Researcher: A phenylalanine sits in a loop of our target, a RelE family toxin from a Burkholderiales type II toxin-antitoxin system, and a 64-residue minibinder lies against it.

Target: MELQFDITRRFEKDMDRLSKDDQRRIAVSIDKYAAGFDVDRGDSTHHIYQPHMPPLPEGFDSSLYVLRATQQIRVILTIENDPLFDRKLVTLIRVVKHDLLDRAFNSIVESLYQQLRSGGQGNG

Starting binder: SRYEEILELYRESLRIADEVSKELGLSSEETDKIRRFIRRIFERMLIVDAVNEEDEEERRRRRR

Folding the sequences together gives this model.
């Protein structure tokens, strides 16, 4: 199975604020743990877990995960298995210090739910 | 709207996956994997869009 990465602009900005040593540790951790993570089993590991999300409409299935990249640093990412091309897709969304994780994660979830409510709730 | 278009594409993608799976004689296990991928990749699309919109709005404010 081939591993493919995509990176958001916000993740790049987050990374740029960190030391070069932390950037290297984060990159090593992503490569090491994302490659081995099996999304089809759904089991959290010590390094990668799926935070609680409210139920999503339309049968959407959450692809958000958190990686413990270092003791103090967390990466928010999506992970999918693509059965059509036999590859794992990893999208890097945010990288934040541990004490900011809940705020960053909840901001993403709130934005997602606002979009879904607006798109699904026409008055016409 | 953009989100209504994304939702329509999502629903159509699920329907197409079912049609193609039937035509190709895929097992139910193979079909379920494709449907799960569709459900997850469309959520990922919405997440990336939300994050990009926040970043673009922040950039606009900083230019003032």
């Amino acid at each position: 199975m081939e591993l493919q990465f995509d990176i958001t602009r916000r993740f790049e900005k987050d990374m740029d604020r960190l030391s070069k040593d932390d950037q290297r540790r984060i990159a090593v951790s992503i490569d090491k743990y994302a490659a081995g993570f099996d999304v089809d089993r759904g089991d959290s590991t010590h390094h990668i877990y799926q935070p609680h999300m409210p139920p999503l409409p339309e049968g959407f299935d959450s692809s958000l995960y958190v990686l413990r990249a270092t003791q103090q640093i967390r990466v928010i990412l999506t992970i999918e298995n693509d059965p059509l091309f036999d590859r794992k897709l990893v999208t890097l969304i945010r990288v934040v210090k541990h004490d900011l994780l809940d705020r960053a994660f909840n901001s993403i979830v709130e934005s997602l739910y606002q979009q879904l409510r607006s798109g699904g709730q026409g008055n016409g | 709207s953009r989100y209504e278009e994304i939702l329509e594409l999502y629903r159509e993608s699920l329907r197409i996956a079912d049609e193609v799976s039937k035509e190709l004689g895929l097992s139910s296990e193979e079909t379920d994997k494709i449907r799960r991928f569709i459900r997850r990749i469309f959520e990922r699309m919405l997440i990336v869009d939300a994050v990009n919109e926040e970043d673009e709005e922040e950039r606009r404010r900083r230019r003032r």

Modeller: That is target F60. The structures and binding outcomes here are all computed, not measured. Changes are always in the binder, and the residues they touch are the target's. Each mutant is compared with the reference, the best design so far.

Researcher: What is your verdict on I34->M + F42->Y + E54->D, all in helix 2? I34 rests on target L84, F42 grazes F60, and E54 hydrogen-bonds to S107 and S111.

Modeller: A predicted hindrance. All three new side chains only brush their partners. Aspartate is probably too short to bond with the serines.

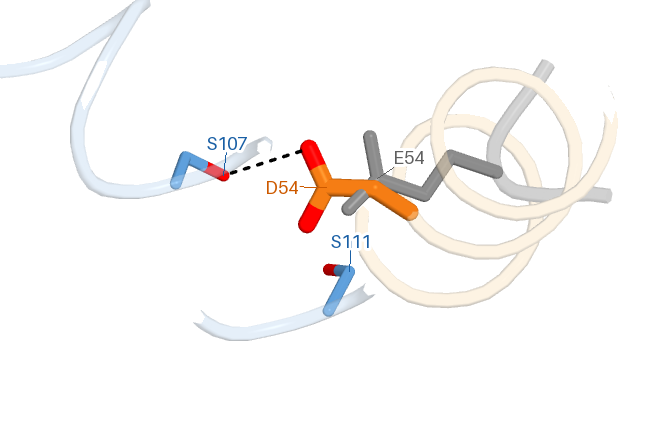
E54->D near target S107 and S111, with the old side chain gray, the new one orange and target residues blue. In every panel, a dashed line is a polar contact in that particular model; only those that persist from model to model count as bonds in the text.

Researcher: With E4->S + I41->L + D55->N, would you expect a stronger binder or a weaker one? E4, in helix 1, skims target G119, I41 leans on E80, and D55 forms salt bridges with R9 and K13.

Modeller: Weaker, in the model. L41 hardly reaches E80, and neutral N55 loses the salt bridges, suggesting this basic patch prefers an acid.

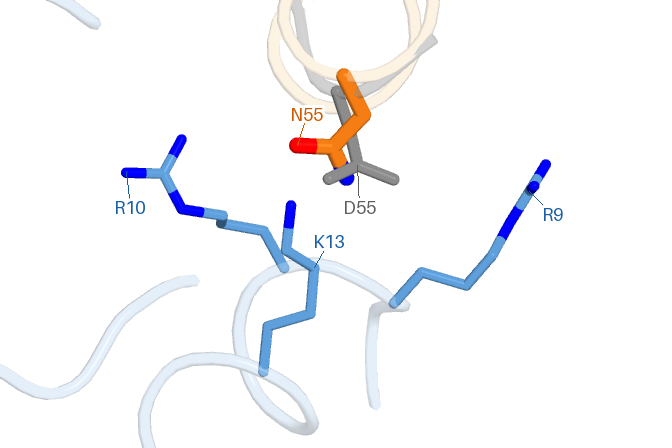
D55->N near target R9, R10 and K13.

Researcher: Does Y3->H + E4->I + Y10->F raise, lower or preserve binding? In helix 1, Y3 hydrogen-bonds to target Q115, E4 skims G119, and Y10 lies against F60 and bonds to the E58 backbone.

Modeller: It lowers predicted binding. H3 bonds to target S118 instead, and I4 stays peripheral. F10 keeps F60 but has no hydroxyl for the backbone bond, a possible cost.

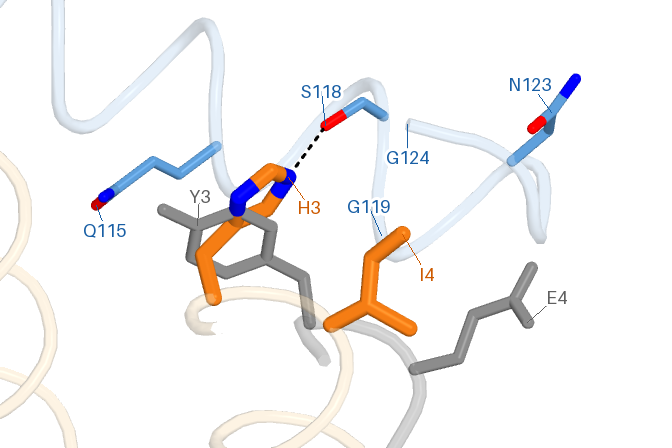
Y3->H + E4->I near target Q115, S118 and G119.

Researcher: Help or hindrance: L7->R + E43->F + R44->S? L7 touches target F60. Midway along helix 2, E43 bonds to S63 beside L56 and L112, while R44 pairs with D6 and bonds to T91.

Modeller: A large predicted help, and this becomes the reference. R7 forms a salt bridge with target E58, F43 nestles among M53, L56, L64 and L112, and S44 bonds to S63, T78 and E80. That greasy pocket plausibly suits a ring better than a charge, though the three changes share the credit.

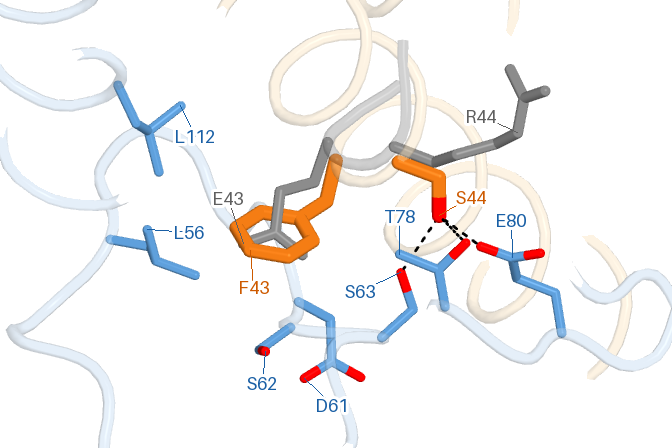
E43->F + R44->S near target L56, S63, T78, E80 and L112.

Researcher: Would Y10->H + R35->L + R63->G bind better or worse? Y10 now bonds to the target backbone from E58 to F60; R35 and R63 have no lasting contacts.

Modeller: Better, by prediction, so all three carry forward. H10 lies against target G59 and F60 without those bonds, while L35 and G63 stay out of contact. The contacts don't explain the gain.

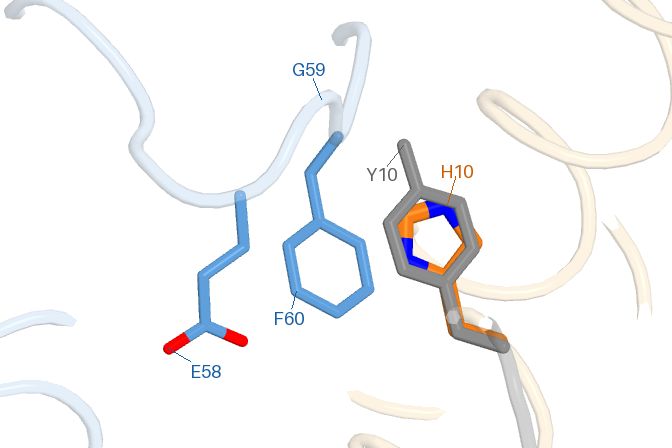
Y10->H near target E58, G59 and F60.

Researcher: What does F37->M + L46->Q + V51->I do to binding? F37 covers target E80 through P83, plus L89. L46 meets F60 and L112, and V51 meets R10, I93 and I108.

Modeller: It lowers it sharply in the model. M37 retains only P83, I51 only I93, and Q46 puts a polar group against F60 and L116. Losing the broad ring and a greasy contact may both matter.

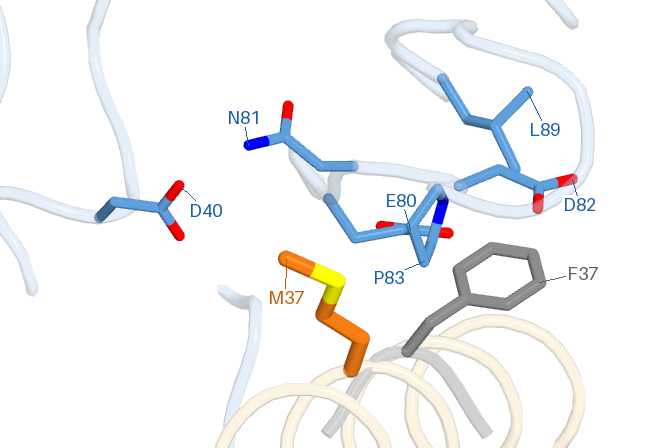
F37->M near target E80 through P83 and L89.

Researcher: Your verdict on Y3->F + R40->Q + A50->I? Y3 touches target Q115, R40 bonds to S62, Y65 and I79, and A50 sits against S111 and L112.

Modeller: A predicted help, giving a new reference. F3 extends to target L112 and L116, Q40 bonds to D61, and I50 brings more bulk to S111 and L112. Better coverage of the leucines may outweigh the arginine's lost bonds.

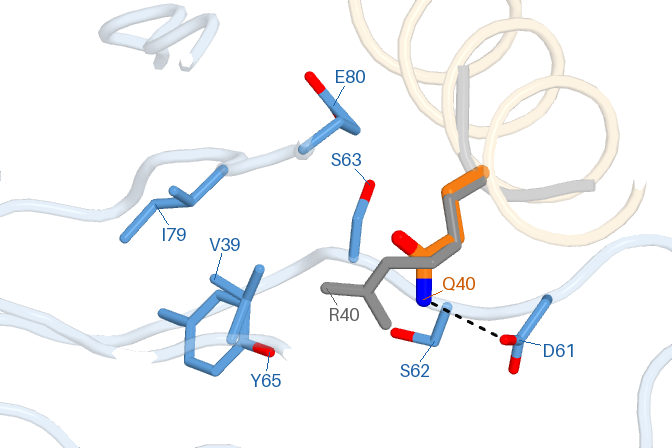
R40->Q near target D61, S62, Y65 and I79.

Researcher: Would F3->Y + R39->P + Q40->H be better or worse? F3 contacts target L112, Q115 and L116, R39 bonds to the backbone at G59 and D61, and Q40 bonds to D61.

Modeller: The prediction is worse. H40 keeps its bond, but Y3 leaves the leucines and P39 loses both backbone bonds. Proline has no amide hydrogen to donate and may also strain the helix.

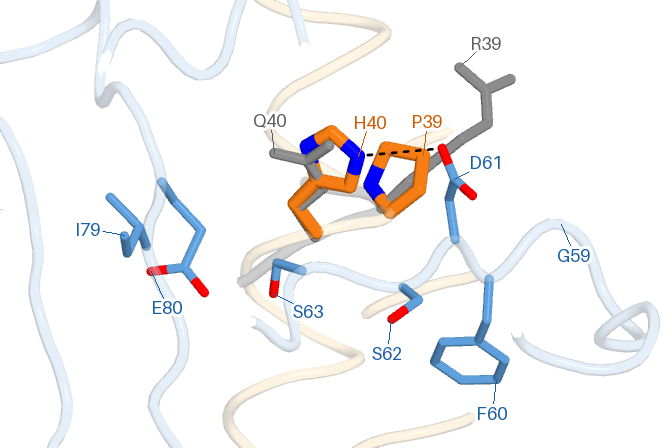
R39->P + Q40->H near target G59, F60 and D61.

Researcher: Does R7->T + L46->F + E56->N raise or lower binding? R7 pairs with target E58 and reaches F60 and L116, L46 meets F60 and L112, and E56 grazes R9.

Modeller: It lowers computed binding. N56 bonds to R9 and F46 adds Q115 and L116, but T7 loses the salt bridge. Binder F3 also leaves the leucines, perhaps crowded by F46.

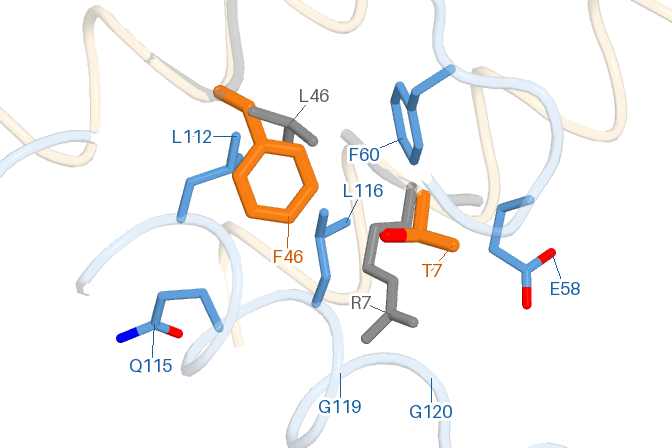
R7->T + L46->F near target E58, F60, L112 and L116.

Researcher: How do you judge R7->L + I41->V + F43->D? R7 pairs with target E58, I41 brushes E80 and L89, and F43 fills the pocket.

Modeller: A large predicted hindrance. L7 keeps only F60, and V41 stays marginal. D43 bonds to target S63 but abandons the methionine and leucines, so a short acid seems ill suited here.

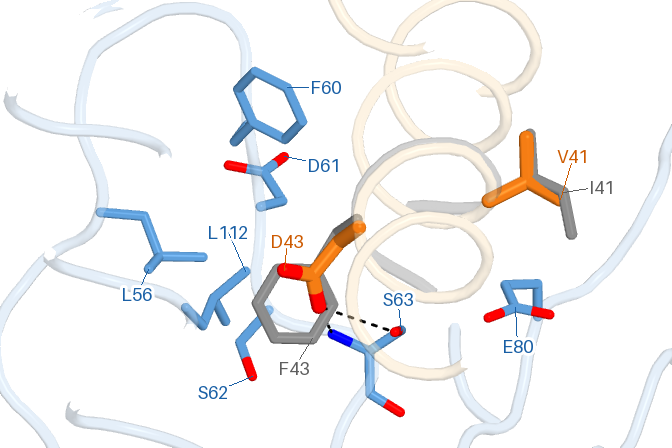
F43->D + I41->V near target L56, S63, E80 and L112.

Researcher: Better or worse with L14->V + I41->Q + L46->I? L14 grazes target E58, I41 brushes E80 and L89, and L46 meets F60 and L112.

Modeller: Much worse, as modelled. V14 loses touch, while Q41 and I46 keep the same partners, which explains little. Beta-branched residues favor helices less than leucine, and may disturb the fold.

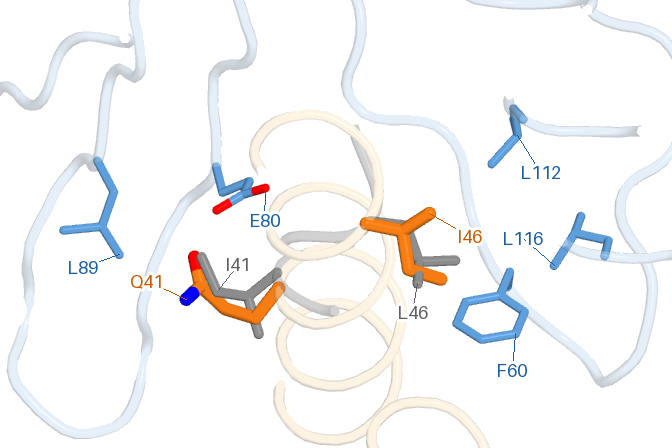
L46->I + I41->Q near target F60, E80, L89 and L112.

Researcher: Is binding raised, lowered or preserved by H10->Q + K33->E + E54->A? H10 lies on target G59 and F60, K33 on P83, and E54 bonds to S111.

Modeller: Lowered, the model says. Q10 adds a backbone bond to G59 and E33 keeps P83, but A54 loses contact. Binder R7 also loses its salt bridge; either loss could contribute.

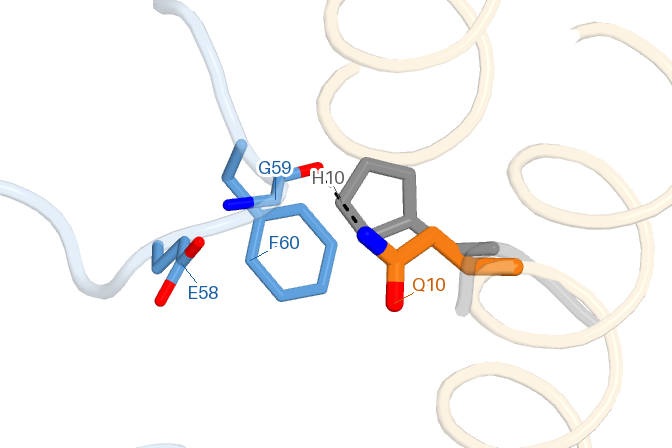
H10->Q near target E58, G59 and F60.

Researcher: Your verdict on I34->L + F43->H + V51->Y? I34 rests on target L84, F43 fills the pocket, and V51 touches R10 and I108.

Modeller: A major hindrance, by prediction, even though L34 adds P83 and Y51 adds I93. H43 stays in the pocket but loses M53 and S63. Its smaller, polar ring is probably a poorer match.

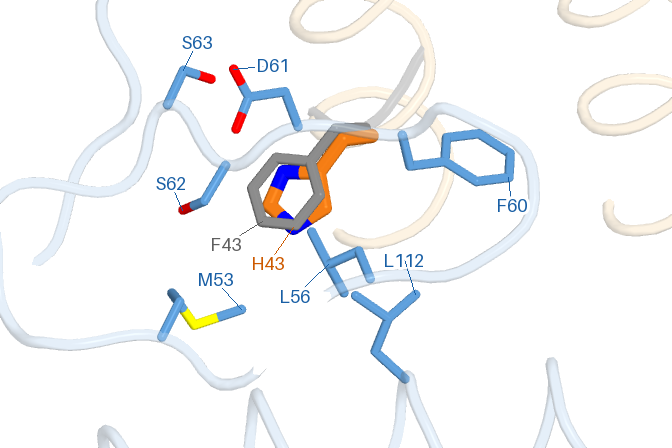
F43->H near target M53, L56, S63 and L112.

Researcher: Would F3->V + R7->G + R36->S bind better or worse? F3 and R7 both reach target L116, R7 pairs with E58, and R36 pairs with D40 and bonds to the V39 backbone.

Modeller: Far worse is the prediction. V3 keeps only Q115, G7 loses contact, and S36 just skims D61. Shrinking all three removes greasy contact and salt bridges together, the likely cause.

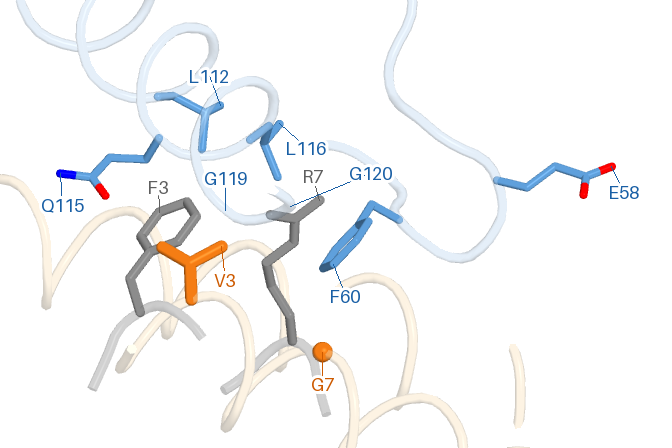
F3->V + R7->G near target E58, F60, L112 and L116.

Researcher: What happens to binding with R39->L + Q40->Y + V51->N? R39 and Q40 bond to the target loop around D61, and V51 touches R10 and I108.

Modeller: Predicted binding drops steeply. The model cannot place this binder reliably, so there are no trustworthy contacts to explain why.

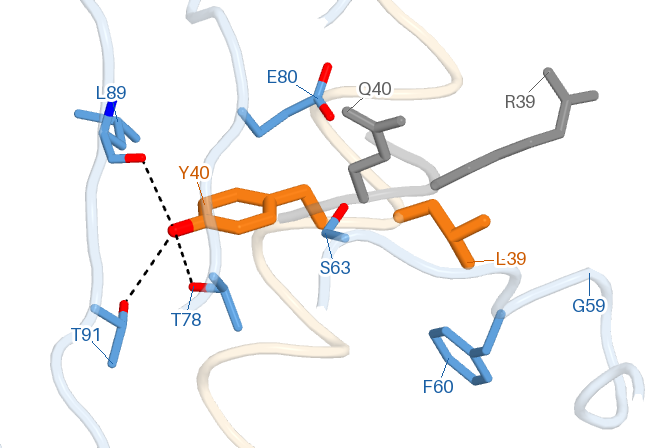
R39->L + Q40->Y with target G59, F60, S63 and E80.

Researcher: Help or hindrance: E4->M + H10->N + F37->L? E4 now rests on target G119, H10 on G59 and F60, and F37 covers E80 through P83 and L89.

Modeller: A large hindrance in the model. N10 bonds to target E58, but M4 loses contact and L37 keeps only D82. Like the earlier methionine at 37, leucine seems unable to replace the flat ring.

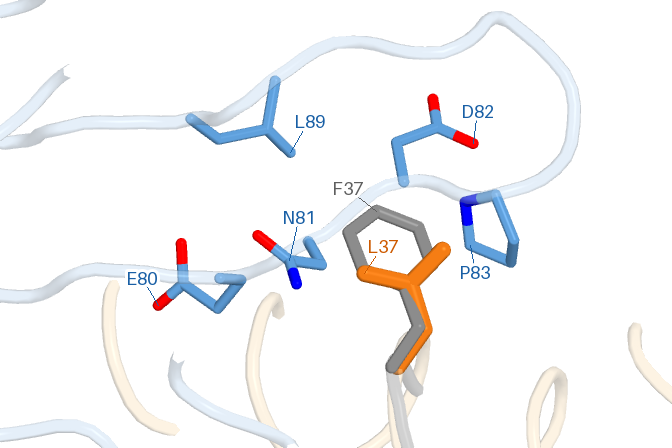
F37->L near target E80 through P83 and L89.

Researcher: Would I41->V + F42->W + L46->Q be better or worse? I41 brushes target E80 and L89, F42 now leans on F60, and L46 meets F60 and L112.

Modeller: Much worse, by prediction. V41 stays marginal and W42 keeps F60, while Q46 gives up F60 and bonds to Q115. Glutamine again looks out of place in this greasy spot.

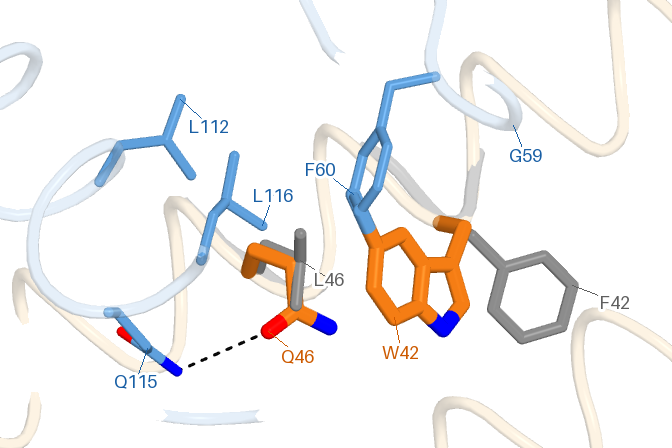
F42->W + L46->Q near target F60, L112 and Q115.

Researcher: Does F37->L + F43->Y + E58->R raise or lower binding? F37 covers the patch around target P83, F43 fills the pocket, and binder E58 grazes target R10.

Modeller: It lowers predicted binding. L37 keeps only D82 and P83, Y43 bonds to S62 but loses M53, and R58 brings a like charge near target R10. Any of these could be responsible.

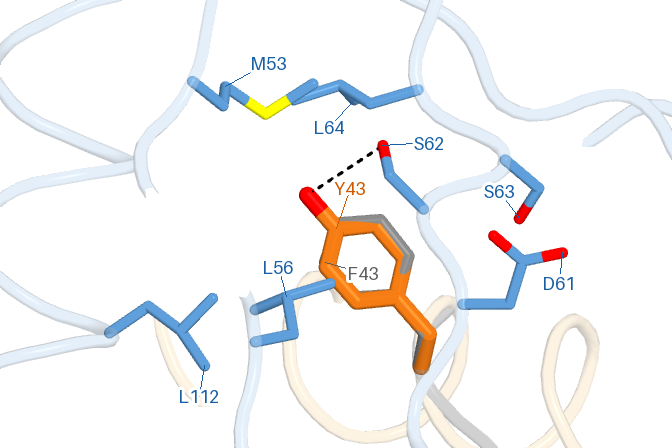
F43->Y near target M53, L56, S62, L64 and L112.

Researcher: Which design comes out best?

Modeller: The one carrying Y3->F + L7->R + Y10->H + R35->L + R40->Q + E43->F + R44->S + A50->I + R63->G. Its interface is modelled with confidence, and it is predicted to bind far better than the start.

Final binder: SRFEEIRELHRESLRIADEVSKELGLSSEETDKILRFIRQIFFSMLIVDIVNEEDEEERRRRGR

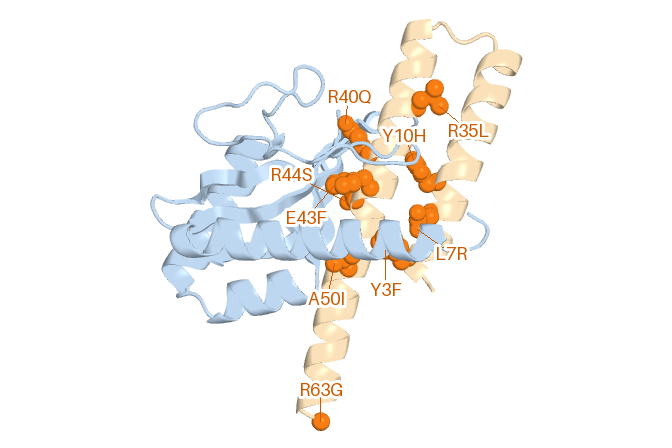
The final complex, with the target pale blue, the binder pale orange and side chains that differ from the start as orange spheres.

Researcher: So what does this target want from a binder?

Modeller: Every mutant combines changes, so single-position preferences are inferences. The predictions favor a hydrophobic center: binder F43 in the pocket of target M53, L56, L64 and L112, binder F37 across the P83 patch, and binder F3, L46 and I50 around target L112. Binder H10, F42 and L46 surround target F60.

Around that, they favor matched charges: binder R7 with target E58, R36 with D40, and D55 with R9 and K13. Hydrogen bonds run from binder R39 and Q40 to the target's G59–D61 loop, from S44 to T78, and from E54 to S111.

They disfavor polar or charged residues at binder 43 and 46, loss of the ring at 37, proline at 39, and shorter side chains at 7 and 54. An extra hydrogen bond seldom appears to repay lost hydrophobic packing.